# Mutating a Minibinder Against a Chromo Domain Protein

A tryptophan, with its broad indole ring, sits between a serine and an aspartate on one strand of the target, a chromo domain-containing protein from Phytophthora parasitica.

Target sequence, possibly a single domain: MLLGVDGIADFRYNQALSRWELLVNWTGLQPIEASWDPLTGLMAQVPDKVRSYAQTVDNEDFVSAVGQP

Starting binder, a helical protein of 86 residues: SNEEVERIYEEIVRIVREAELTEENLPEVKREIRSLLEERLGSREMARAFLVLALRRYEEEFPPTEETDELHQMIKSLLRMIRARQ

All structures and binding outcomes here are computational estimates, and none has been measured. Each design mutates the parent sequence, meaning the best binder so far.

## Design 1

How does I12V, in helix 1, affect affinity? The starting binder has no reliable placement on the target, so its contacts are unknown.

Prediction: Affinity decreases. Placement stays uncertain, leaving no contacts to explain the loss.

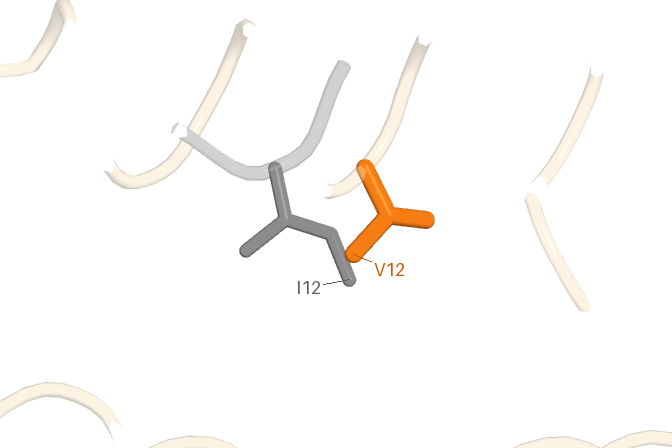
I12V, with no target residue nearby; close-ups show old side chains gray, new ones orange and target residues blue. Each close-up shows one of several predicted models, with close polar atoms joined by dashes; only those that persist from model to model count as bonds in the text.

## Design 2

How does a binder with E66K and D69N, replacing helix 4 acids of unknown contacts, compare with the parent sequence?

Prediction: It probably underperforms. It still lacks a dependable pose, and the two effects cannot be separated.

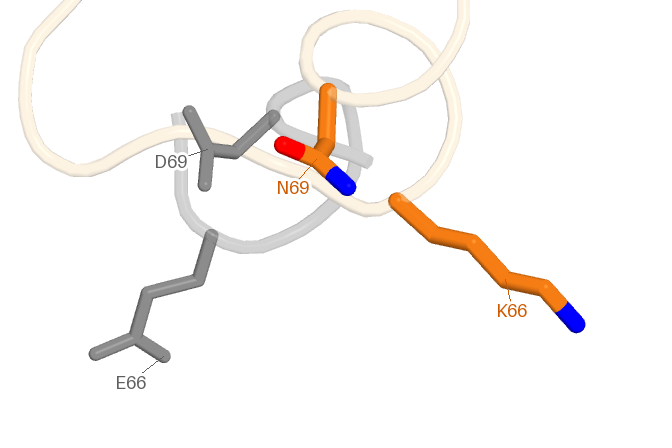
E66K and D69N, with no target residue close enough to draw.

## Design 3

Does K76R, at a helix 4 lysine with no established partner, tighten or loosen binding?

Prediction: Binding looks looser. The positive charge is retained, so shape may matter, but the pose is too uncertain to show how.

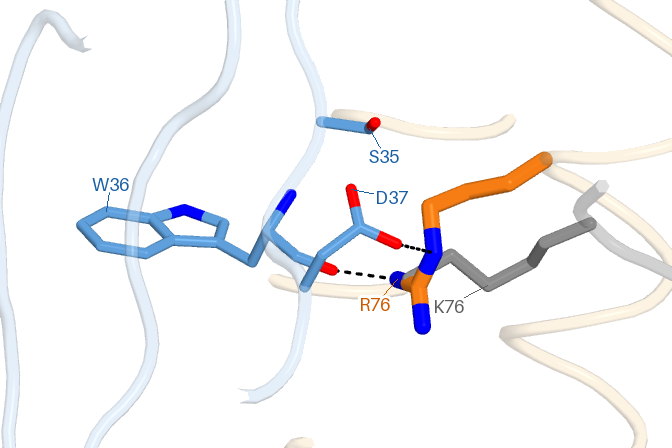
K76R beside target S35, W36 and D37.

## Design 4

Which binds more strongly, the parent sequence or a variant with E66L and K76H, at helix 4 positions whose contacts are unresolved?

Prediction: The parent sequence binds more strongly. Neither docks convincingly, so the cause stays open.

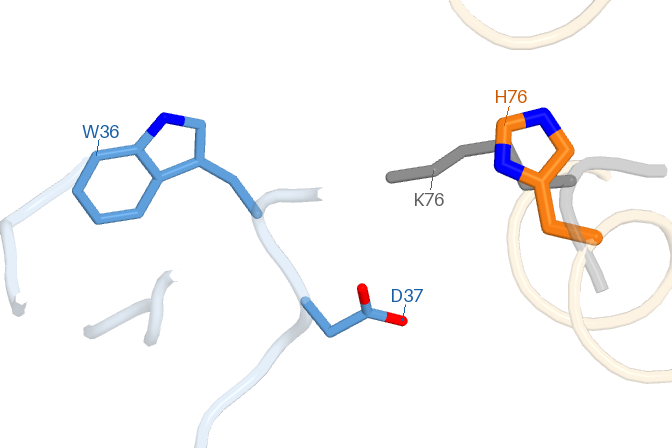
K76H beside target W36 and D37.

## Design 5

Does the binder lose or gain affinity with E66P, at that same glutamate?

Prediction: It gains a great deal, and E66P is carried forward. A credible pose emerges, with binder P66 against target L17. Proline restricts the backbone and may set up the start of helix 4. Lysine and leucine cannot do this, although neither was tried alone.

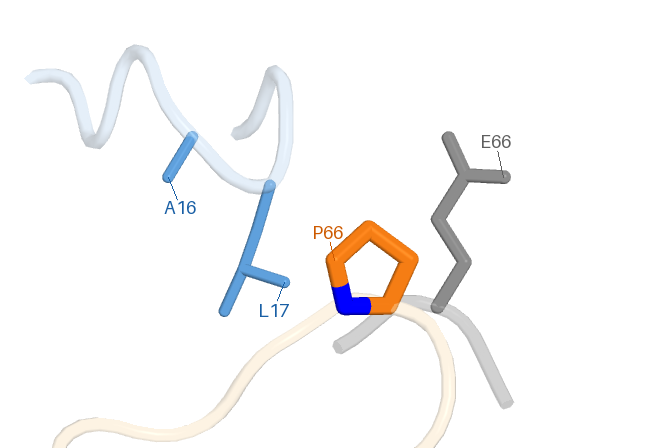
E66P beside target A16 and L17.

## Design 6

What do E59Y and R80K do to affinity? E59, in helix 3, grazes target R12 and W36. R80, in helix 4, lies against target L3, W26 and L29, hydrogen-bonds to S35 and forms a salt bridge with D37.

Prediction: Affinity decreases sharply, and the pose becomes unreliable. Lysine probably cannot reproduce the reach and bonding of arginine's flat guanidinium group, though E59Y may contribute.

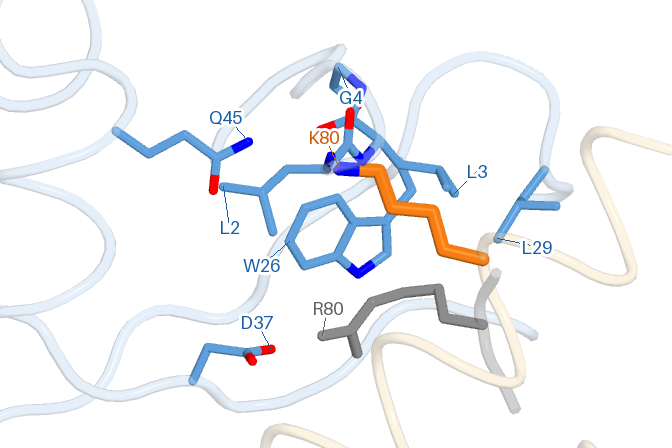
R80K overlaid near target residues including L3, W26, L29 and D37.

## Design 7

How does combining Q73R and R80F compare with the parent sequence? Q73, in helix 4, rests on target P38, while R80 bonds to target S35 and D37.

Prediction: It probably underperforms by a wide margin, with no clear docking position. Phenylalanine cannot make those polar bonds, a plausible cause, but Q73R could also be responsible.

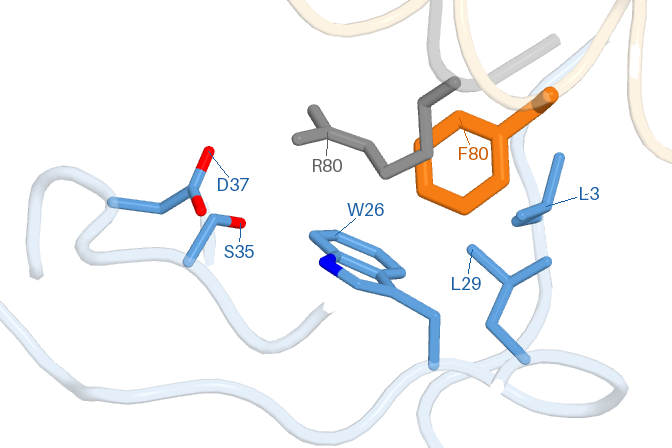
R80F overlaid near target L3, W26, L29, S35 and D37.

## Design 8

With L55E and R83I, is binding tightened or loosened? L55, in helix 3, has no consistent target contact. R83, in helix 4, meets target L29 and E33, forming a salt bridge with the latter.

Prediction: Tightened, by the look of it, and both mutations join the parent sequence. E55 packs against target S35 and hydrogen-bonds to the W36 backbone, while I83 meets target L3.

The pose shifts. Binder R48 takes over the contacts with target L29 and E33, including the salt bridge, while binder L53 leaves target I32 and binder P66 leaves target L17. A carboxylate suits an exposed backbone NH, and isoleucine suits a leucine neighbour, so either mutation could explain the gain.

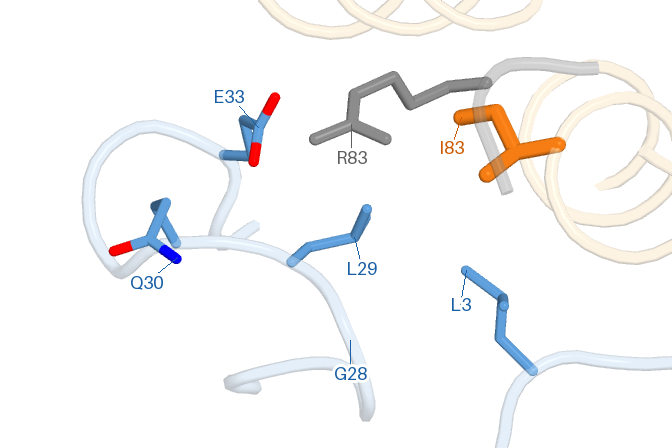
R83I beside target L3, G28, L29, Q30 and E33.

## Design 9

Which binds more strongly, the parent sequence or N2R, at a helix 1 position without lasting target contact?

Prediction: They look equivalent, and N2R is not kept. R2 also finds no steady partner. Elsewhere, binder I83 picks up target L29 without evident benefit.

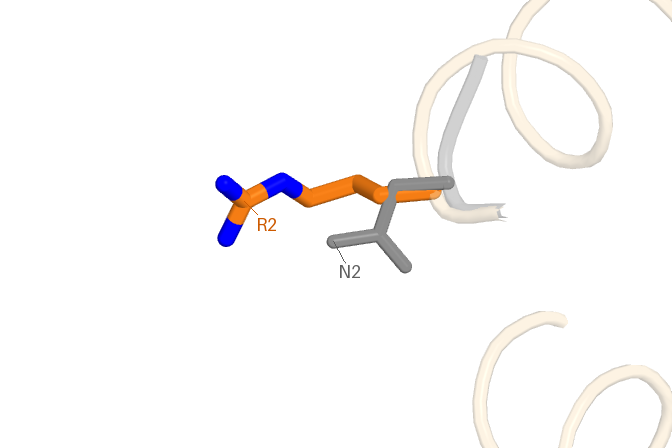
N2R, with no target residue nearby.

## Design 10

Is affinity lost or gained with R48Y and E55D, both in helix 3? R48 touches target L29 and pairs with E33, while E55 engages target S35 and the W36 backbone.

Prediction: Much affinity is lost, along with a trustworthy pose. Tyrosine cannot form the salt bridge, and aspartate may be too short to reach the backbone. Either could account for the drop.

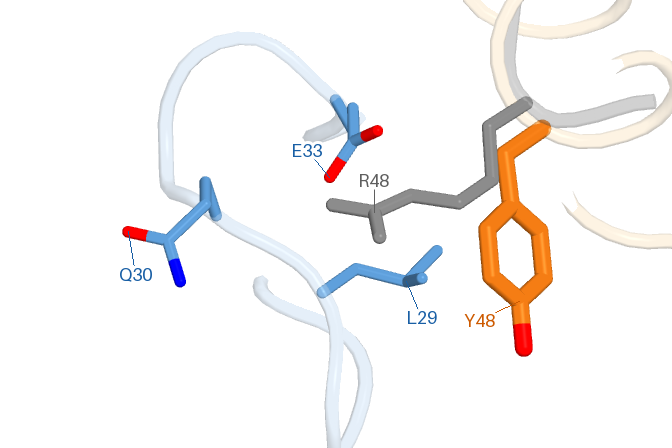
R48Y overlaid near target L29, Q30 and E33.

## Design 11

How does R85E affect affinity? R85, at the end of helix 4, only brushes target M1.

Prediction: Affinity falls steeply, and placement becomes uncertain. So light a contact does not explain this. The charge reversal may be unfavorable near a target that is acidic overall.

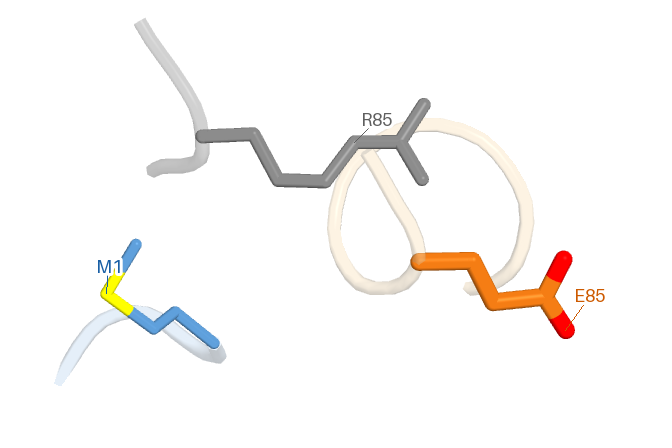
R85E overlaid near target M1.

## Design 12

How does a binder with R44S and V52F, both in helix 3, compare with the parent sequence? R44 skims target G28 and L29, and V52 sits against target E33.

Prediction: It probably underperforms. S44 makes no stable contact, F52 only grazes target I32, and binder R48 loses its packing against target E33. The ring may fit poorly where valine sat, though losing R44 could also matter.

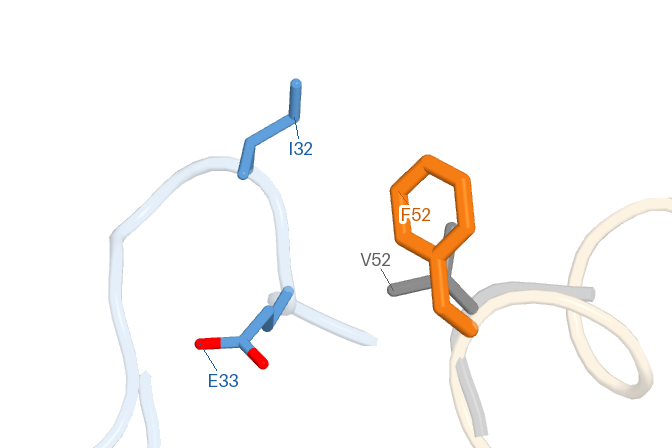
V52F beside target I32 and E33.

## Design 13

Does E55F tighten or loosen binding? This glutamate touches target S35 and hydrogen-bonds to the W36 backbone.

Prediction: Binding looks far looser, with no settled pose. Phenylalanine adds bulk and cannot accept that hydrogen bond, suggesting that this position needs a slimmer, polar side chain.

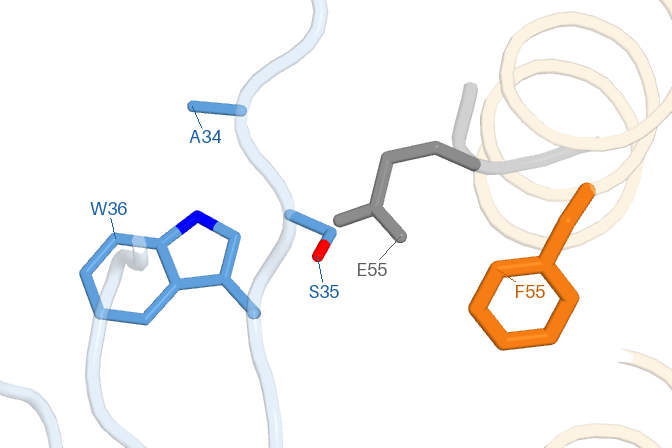
E55F overlaid near target A34, S35 and W36.

## Design 14

Which binds more strongly, the parent sequence or V52Y with E55M? V52 contacts target E33, and E55 contacts target S35 and W36.

Prediction: The parent sequence, by far. The variant cannot be placed reliably. Methionine is a poor hydrogen-bond acceptor and tyrosine may crowd position 52, but their shares are unknown.

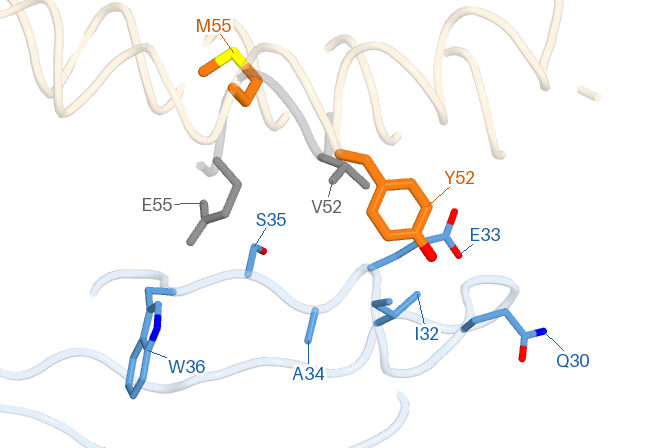
V52Y and E55M beside target Q30 and I32 through W36.

## Design 15

Does A84R lose or gain affinity? A84, in helix 4, nestles against target M1, L2 and L3.

Prediction: It loses a great deal. R84 keeps those neighbours and adds a hydrogen bond to the target L2 backbone, so contacts alone do not explain the loss. Holding a large, charged group against this hydrophobic patch may cost more than the bond returns.

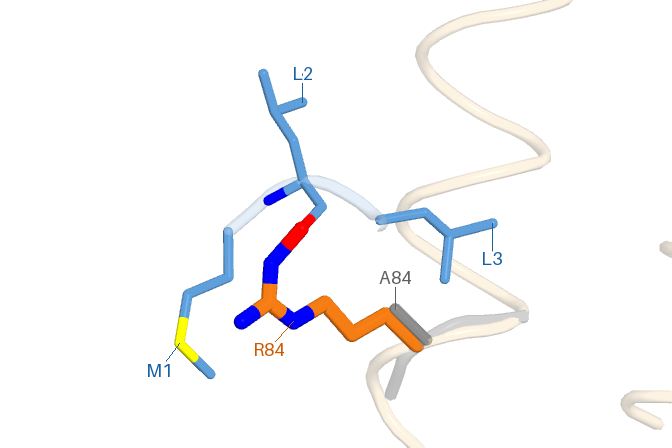
A84R beside target M1, L2 and L3.

## Design 16

What is the effect on affinity of Q73F, replacing the glutamine that rests on target P38?

Prediction: Affinity decreases greatly, and the pose is no longer dependable. Aromatic rings often stack well on proline, but space here may be limited, which would also fit the design containing Q73R.

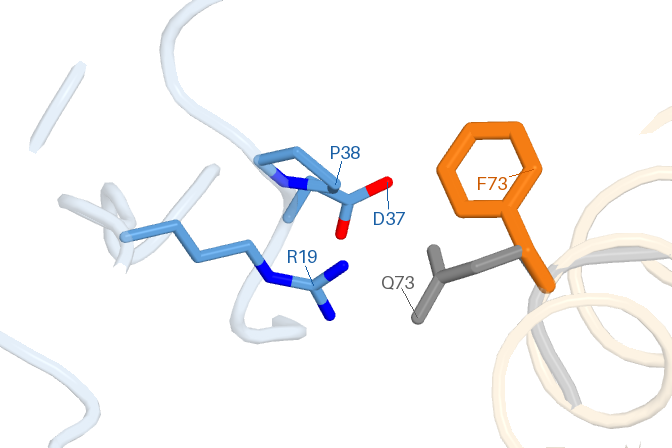
Q73F overlaid near target R19, D37 and P38.

## Design 17

How does pairing E55Q with R85V compare with the parent sequence? E55 engages target S35 and W36, while R85 lightly touches target M1.

Prediction: It probably underperforms badly, and its docking is unresolved. Glutamine can still accept a hydrogen bond, so the charge of E55 may matter. However, losing R85 could be enough, as design 11 suggests.

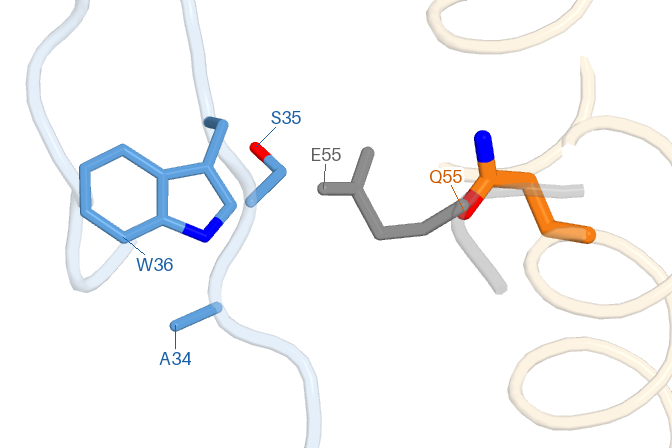
E55Q beside target A34, S35 and W36.

## Design 18

With E24S in a loop and Y58F in helix 3, is binding tightened or loosened? Neither original residue consistently touches the target.

Prediction: Tightened, it seems, and both mutations are carried forward. Neither new residue makes steady contact. Binder I83 gains target L29, but that also occurs without benefit in design 9. An indirect effect on the binder's fold or charge is possible.

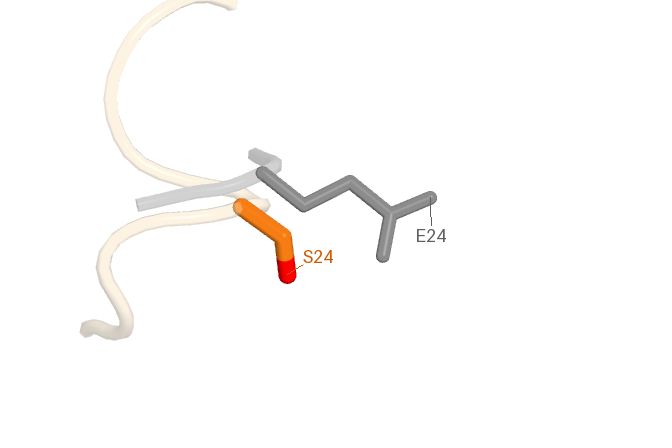
E24S, with no target residue in drawing range.

## Design 19

Which binds more strongly, the parent sequence or L71I, at a helix 4 position without persistent target contact?

Prediction: Neither stands out, and L71I is not kept. I71 likewise has no regular partner, and the conservative swap seems tolerated.

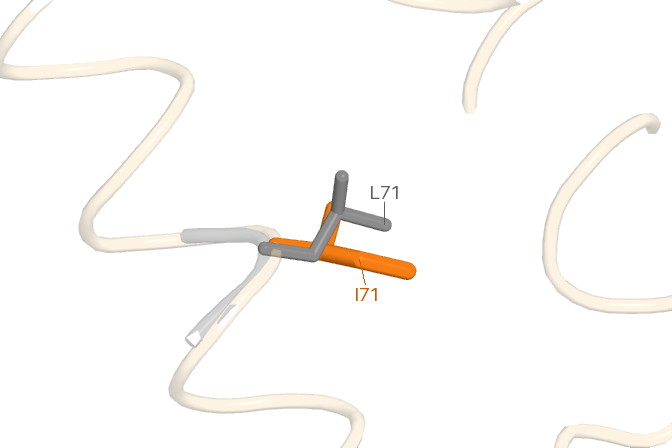
L71I, with no target residue nearby.

## What the target wants

Design 18 is the best overall, carrying E24S, L55E, Y58F, E66P and R83I. It has a confidently modelled interface and is predicted to bind far better than the start.

Final sequence: SNEEVERIYEEIVRIVREAELTESNLPEVKREIRSLLEERLGSREMARAFLVLAERRFEEEFPPTPETDELHQMIKSLLRMIIARQ

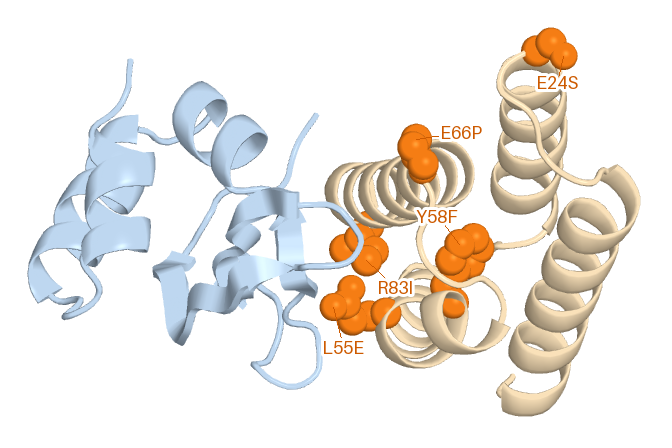
The final complex, with the target pale blue, the binder pale orange and side chains that differ from the start as orange spheres.

The predictions favor polar partners for the target strand around W36. Binder E55 and K76 hydrogen-bond to the W36 backbone, while binder R80 bonds to target S35 and D37 and lies against L3 and W26. Complementary charges flank them: binder R48 pairs with target E33, and binder D69 with target R19.

Compact nonpolar side chains appear to suit the hydrophobic loops, with binder A84 on target M1, L2 and L3, binder I83 on target L3 and L29, and binder P64 on target A16 and L17. Binder V52, R56 and Q73 complete the packing, against target E33, I32 and P38 respectively.

The predictions also favor keeping binder P66 and R85, despite little direct contact. They argue against phenylalanine at 55 or 73, arginine at 84 and glutamate at 85. Paired mutations suggest, less firmly, avoiding aromatic residues at 52 and replacements for R48 or R80.